# Recognition of a Providencia phage tail termination protein by a helical minibinder

A phenylalanine marked the centre of this site on the phage tail termination protein from Providencia. It lay in a loop with several glycine and alanine residues, beside a helix that presented both acidic and hydrophobic side chains to a 63-residue minibinder.

Target sequence: MKSSDVFEAIADWLESHGFNAGYKLQKRFWNETENSQLVRFMLIQNMSDGRSEEAFIDDSYRIVLISARNETNIDDIDDLASMIRNTMIDDYKSGCITMMRPIGGGSSFMSENRTFFEINFNTIISR

Starting binder sequence: MSEKDIEDLEDIIYRIKAQERLVKEHLPKASKENQIAIIKAGIDLVESASEELQFIKEDVEKE

Binder helix 1 followed the target from E15 through that phenylalanine, F19, to K24. Helix 2 reached from the target helix bearing D76 and M83 to the target loop spanning N35 to R40. Each variant made one change to the template, meaning the best design up to that point. All structures and binding outcomes were computed predictions, not experimental observations.

## H26L

Relative to the template, H26L made a far poorer predicted binder. In helix 1, H26 had hydrogen-bonded to target H17 and rested against H17, F19 and M83. With leucine, the complex could not be modelled reliably, which suggested that hydrophobic bulk could not replace the polar ring.

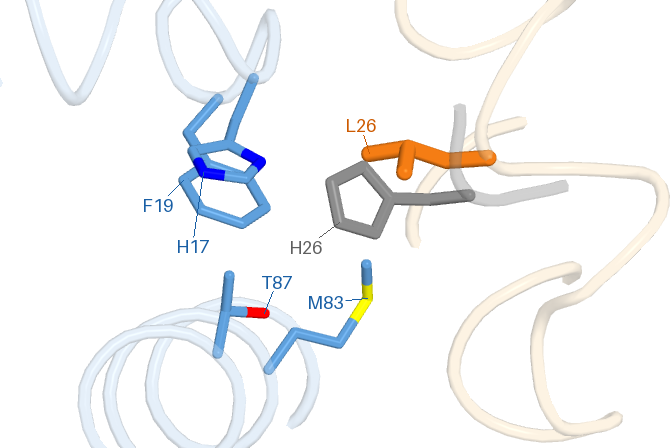
H26L overlaid on the template's pose, with the old side chain gray, the new one orange and target H17, F19, M83 and T87 blue. Here and below, any dashes link polar atoms that lie close in one sampled model; a bond that most other predictions lack is treated as absent in the text.

## E52S

After E52S, the computed affinity was much lower. E52, in helix 2, had only grazed target V39, yet the serine variant found no dependable binding arrangement. So slight a contact did not explain the loss.

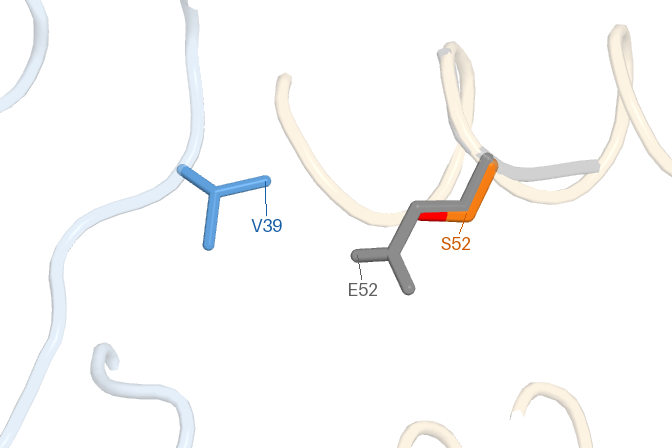
E52S overlaid on the template's pose, beside target V39.

## D44Q

D44Q brought a predicted gain in complex formation. The aspartate in helix 2 had formed a salt bridge with target R40, but also lay near the negative charge of target E71. Glutamine stayed against R40 and hydrogen-bonded to the backbone of target L38. The new bond and the relief of repulsion probably outweighed the lost ion pair. This variant became the template.

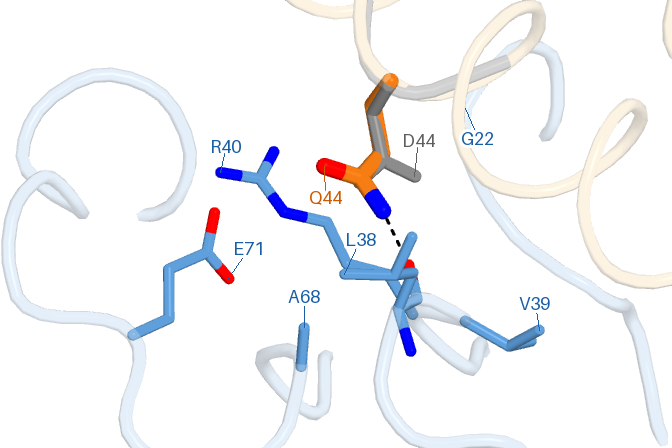
D44Q among target L38, V39, R40 and E71.

## R21Y

What R21Y produced was far weaker modelled binding. From helix 1, arginine had hydrogen-bonded to the backbone of target E15 and leaned on S16. The tyrosine variant could not be placed with confidence, perhaps because a rigid ring could not follow the path of the flexible arginine.

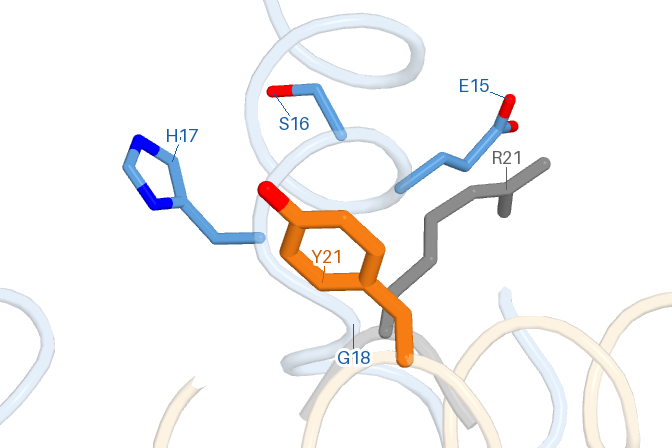
R21Y overlaid on the template's pose, near target E15, S16, H17 and G18.

## E52L

Compared with the template, E52L gave a much poorer predicted binder. Binder E52 lay against target V39 in this template, and leucine might have seemed a natural partner for valine, but no reliable complex emerged. As with serine, the contacts left the need for glutamate unexplained.

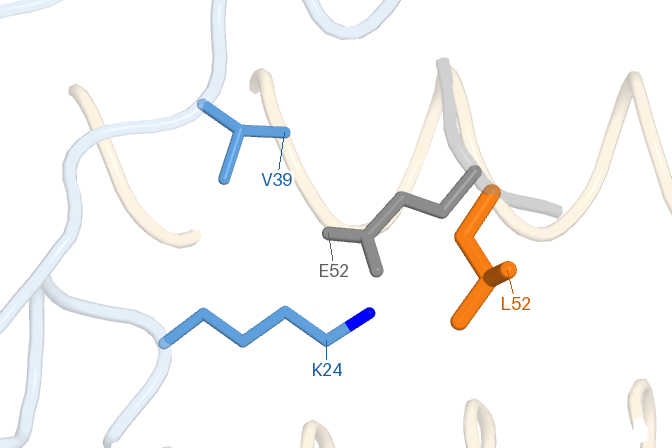
E52L overlaid on the template's pose, with target K24 and V39.

## H26S

After H26S, the expected affinity was far lower. Binder H26 had been hydrogen-bonded to target H17 and also touched F19, M83 and T87, whereas the serine variant's placement was uncertain. Since neither a small polar residue nor leucine served, histidine's shape and hydrogen bonding seemed to matter together.

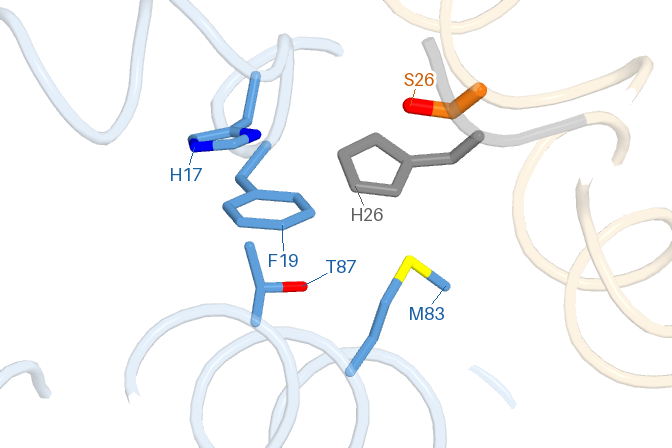
H26S with target H17, F19, M83 and T87.

## E25I

The computed consequence of E25I was a gain in binding. This helix 1 glutamate had hydrogen-bonded to target H17 in the starting design, but in the template it merely brushed S16 and H17, as did isoleucine. Nearby, binder R21 gained packing against target E15. The benefit may therefore have been indirect, and the change was carried forward alongside D44Q.

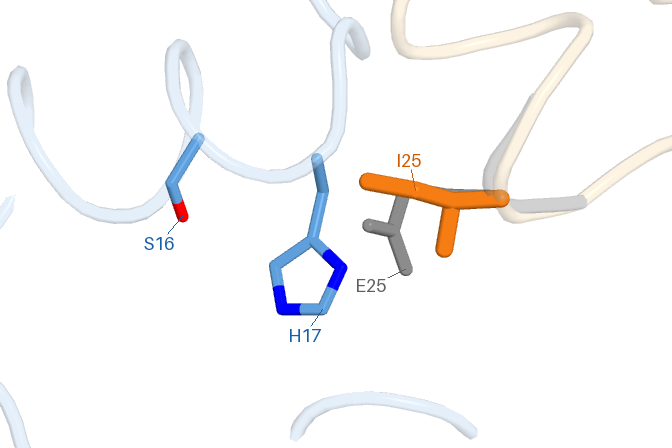
E25I beside target S16 and H17.

## R15V

R15V produced much weaker predicted binding. The helix 1 arginine had lain along target A21 and Y23, and with valine no trustworthy arrangement was found. A short, branched side chain probably lacked the reach to cover this loop, and valine is also less suited to a helix.

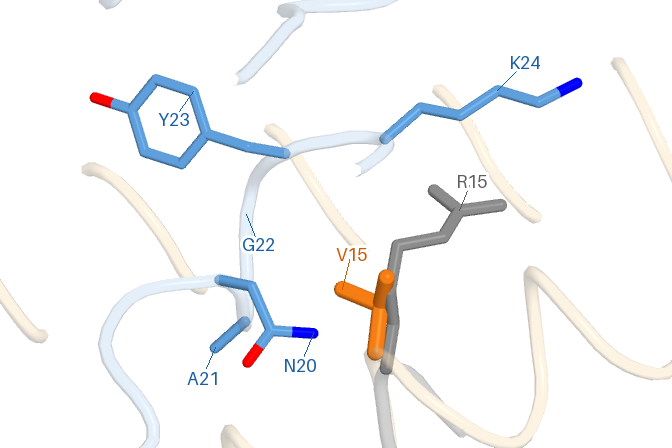
R15V overlaid on the template's pose, along target N20 to K24.

## R21H

Against the template, R21H made a far poorer binder in the model. Arginine had packed against target E15 and S16, while histidine only skimmed the stretch from E15 to G18. Binder E51 gained packing and a backbone hydrogen bond at target Q37, evidently without compensating. Again a ring seemed a poor substitute for a long, positive side chain.

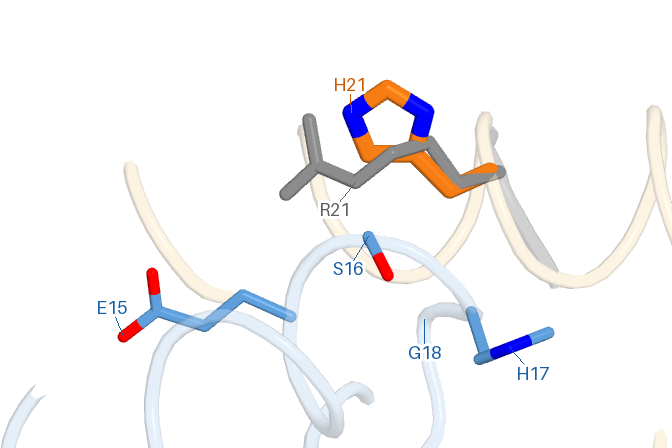
R21H near target E15, S16, H17 and G18.

## F55N

After F55N, the predicted affinity was about the same. Phenylalanine in helix 2 had rested on target N35, and asparagine instead hydrogen-bonded to that residue's backbone. One modest interaction apparently replaced another, and the template kept F55.

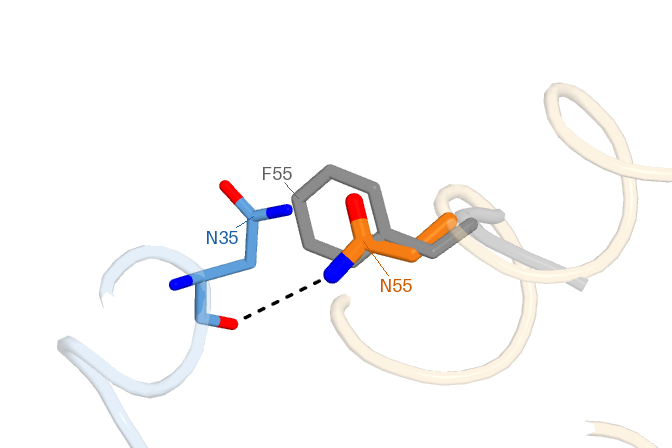
F55N beside target N35.

## A41I

For complex formation, A41I meant a large predicted gain. Alanine in helix 2 had scarcely reached target A21 and G22. Isoleucine packed against target A21, D76 and L80, spanning the central loop and the adjacent helix, and probably filled a partly hydrophobic gap.

Elsewhere, binder R15 gained contact with target G22, binder S48 lost contact with target V39, and binder E33 came up against the like charge of target D79. This variant became the template.

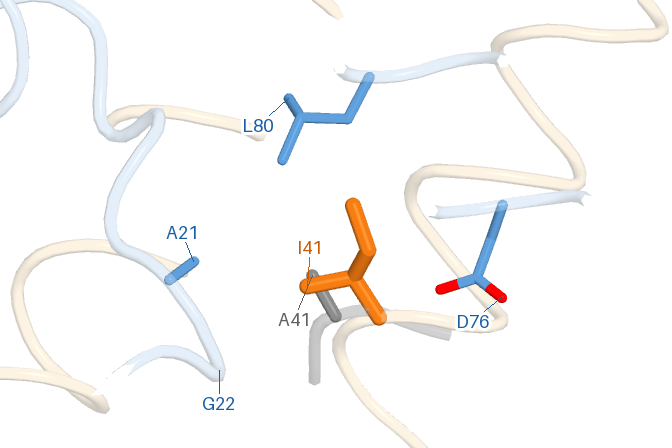
A41I among target A21, G22, D76 and L80.

## E33R

What E33R produced was essentially unaltered modelled binding. Arginine in helix 2 kept the contact with target D79 and turned a pairing of like charges into a salt bridge. Another bridge appeared between binder K4 and target E34. Ion pairs exposed to water often contribute little, which may have applied here. The change was not retained.

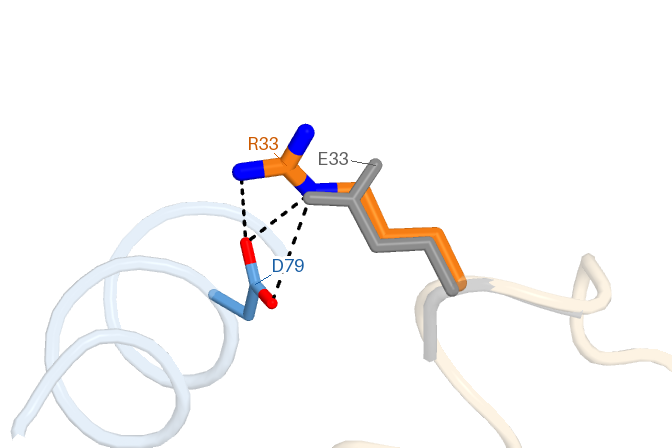
E33R facing target D79.

## Q44E

Relative to the template, Q44E made a poorer predicted binder. Glutamate still touched target R40, but lacked the amide that could donate a hydrogen bond to the backbone of target L38. Binder R15 and L45 also lost contact with target G22, as did binder I41 with target D76. Both acids had now fared worse than glutamine, pointing to the neutral amide, more than length, as the useful feature.

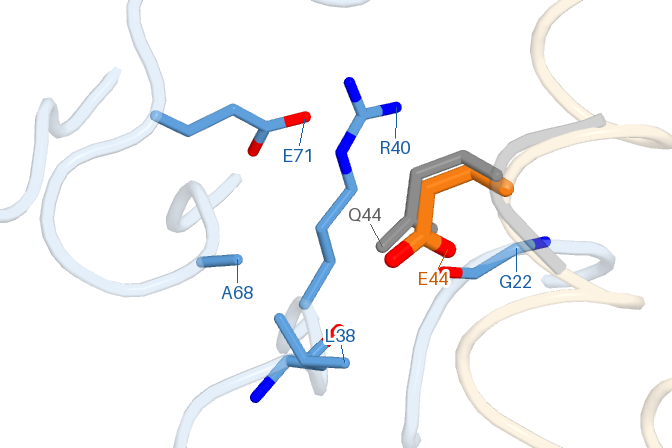
Q44E among target G22, L38, R40 and E71.

## A37P

After A37P, the computed affinity was far lower. Proline touched target D76 and D79 just as alanine had. Binder H26 gained contact with target M83, but binder N34 lost it, and binder E33 parted from D79. Proline lacks the backbone hydrogen that a helix needs, so it may have distorted this part of helix 2.

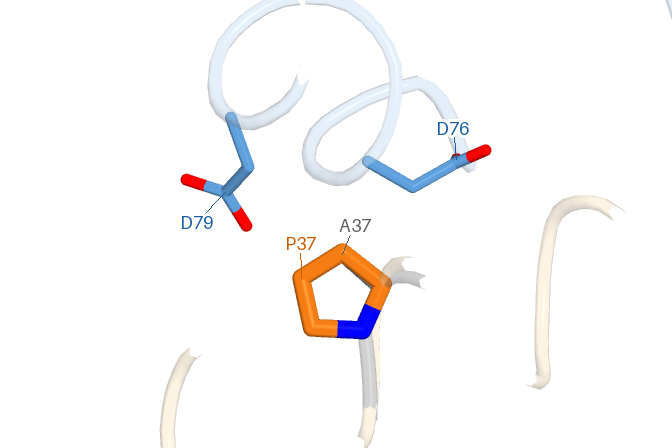
A37P against target D76 and D79.

## A37H

The predicted consequence of A37H was a large loss of binding. Histidine kept alanine's contacts with target D76 and D79, reached D75 and hydrogen-bonded to D79, while binder H26 gained contact with target M83. However, binder I41 no longer packed against target L80, nor binder E33 against D79. The larger residue possibly wedged the helices apart at a cost that its new contacts could not repay.

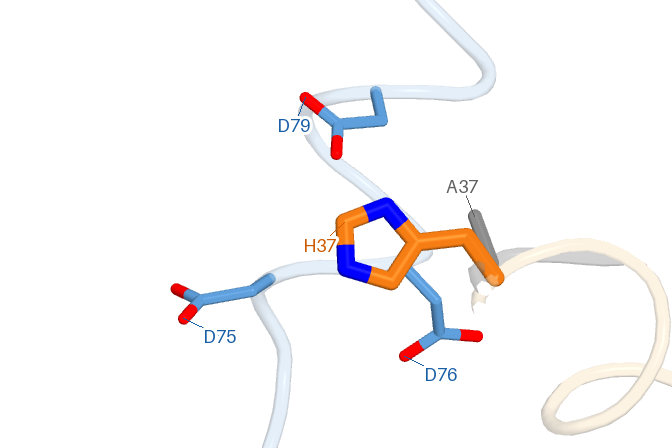
A37H with target D75, D76 and D79.

## K40F

K40F left the expected binding much as it was. Lysine in helix 2 had lain against target D76 without forming a salt bridge. Phenylalanine kept that contact and added target N73, so a positive charge seemed dispensable here. The template retained lysine.

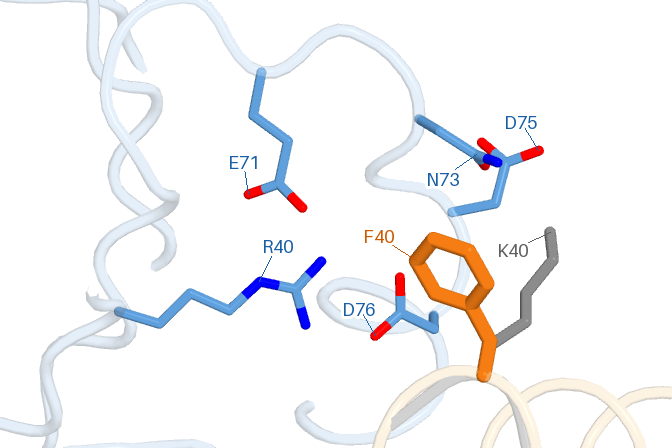
K40F near target R40, E71, N73, D75 and D76.

## E33K

Compared with the template, E33K gave a roughly equivalent predicted binder. Like arginine, lysine stayed against target D79 and replaced the like-charge contact with a salt bridge. The two results suggested that charge at this position counted for little, and E33 stayed.

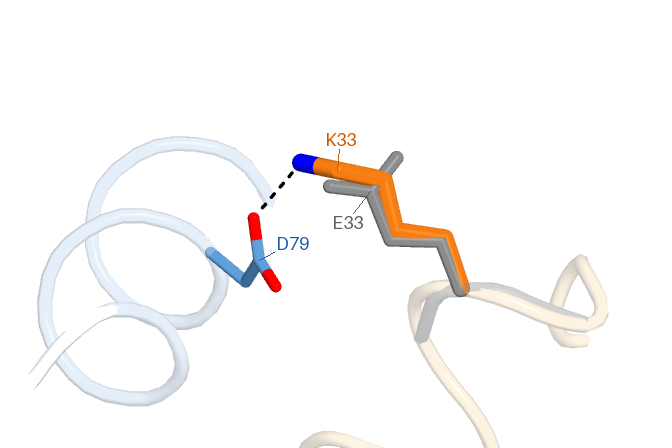
E33K facing target D79.

## R15G

After R15G, the modelled affinity was much lower. Arginine had covered target G22 and Y23, whereas glycine made no lasting contact. Binder D11, A18 and I41 lost their packing against target K24, G18 and D76, respectively, and binder K40 approached the like charge of target R40. A new hydrogen bond from binder Y14 to target N20 and a contact between binder H26 and target T87 did not make up the difference. As with valine, the loss of a long side chain seemed to unsettle the wider interface.

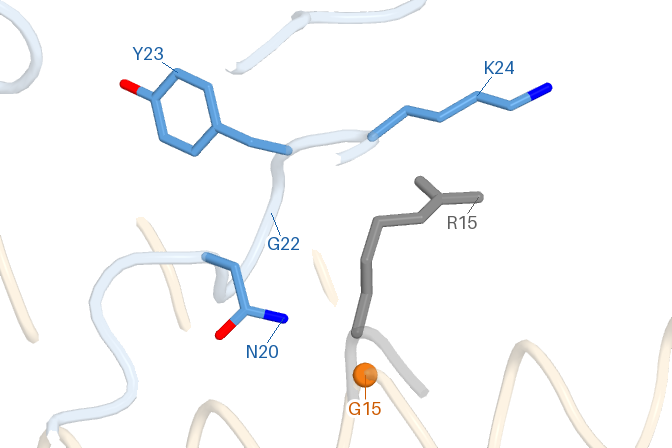
R15G along target N20, G22, Y23 and K24.

## R21K

R21K made no appreciable difference to predicted complex formation. Lysine gave up arginine's packing against target E15 and S16 but preserved the hydrogen bond to the E15 backbone. Set beside the tyrosine and histidine variants, this implied that a flexible, positive hydrogen-bond donor sufficed. The template kept arginine.

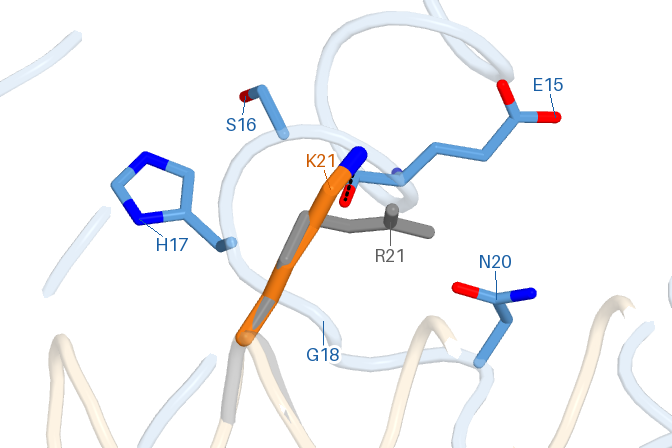
R21K near target E15, S16, H17, G18 and N20.

## The design carrying D44Q, E25I and A41I

The best design combined D44Q, E25I and A41I. It was predicted to bind far better than the starting design, and its interface was modelled with confidence.

Final binder sequence: MSEKDIEDLEDIIYRIKAQERLVKIHLPKASKENQIAIIKIGIQLVESASEELQFIKEDVEKE

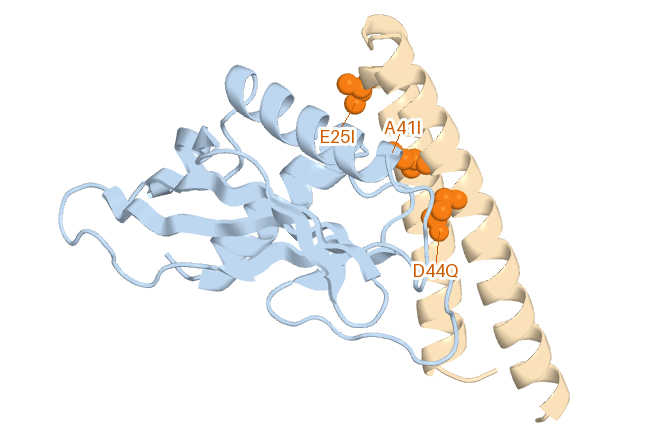
The final complex, with the target pale blue, the binder pale orange and the side chains introduced by D44Q, E25I and A41I as orange spheres.

## What the target asked of a binder

On binder helix 2, the predictions favored a hydrophobic isoleucine at position 41 to span target A21 and L80, and a neutral glutamine at 44 to bond with the backbone of target L38. Position 37 did best with small, helix-forming alanine against the target's aspartates. Glutamate was strongly preferred at 52, for reasons the contacts did not reveal.

On binder helix 1, they favored a long arginine at 15 along target G22 and Y23, arginine or lysine at 21 near the backbone of target E15, and histidine at 26 against target H17 and F19. Isoleucine was preferred to glutamate at 25 despite making little contact.

The substitutions tried at binder positions 33, 40 and 55 were tolerated without benefit, so an added salt bridge or hydrogen bond was no assurance of tighter predicted binding. The choices to avoid, according to the predictions, were short residues at 15, rings at 21, leucine or serine at 26 and 52, proline or a bulky histidine at 37, and an acid at 44.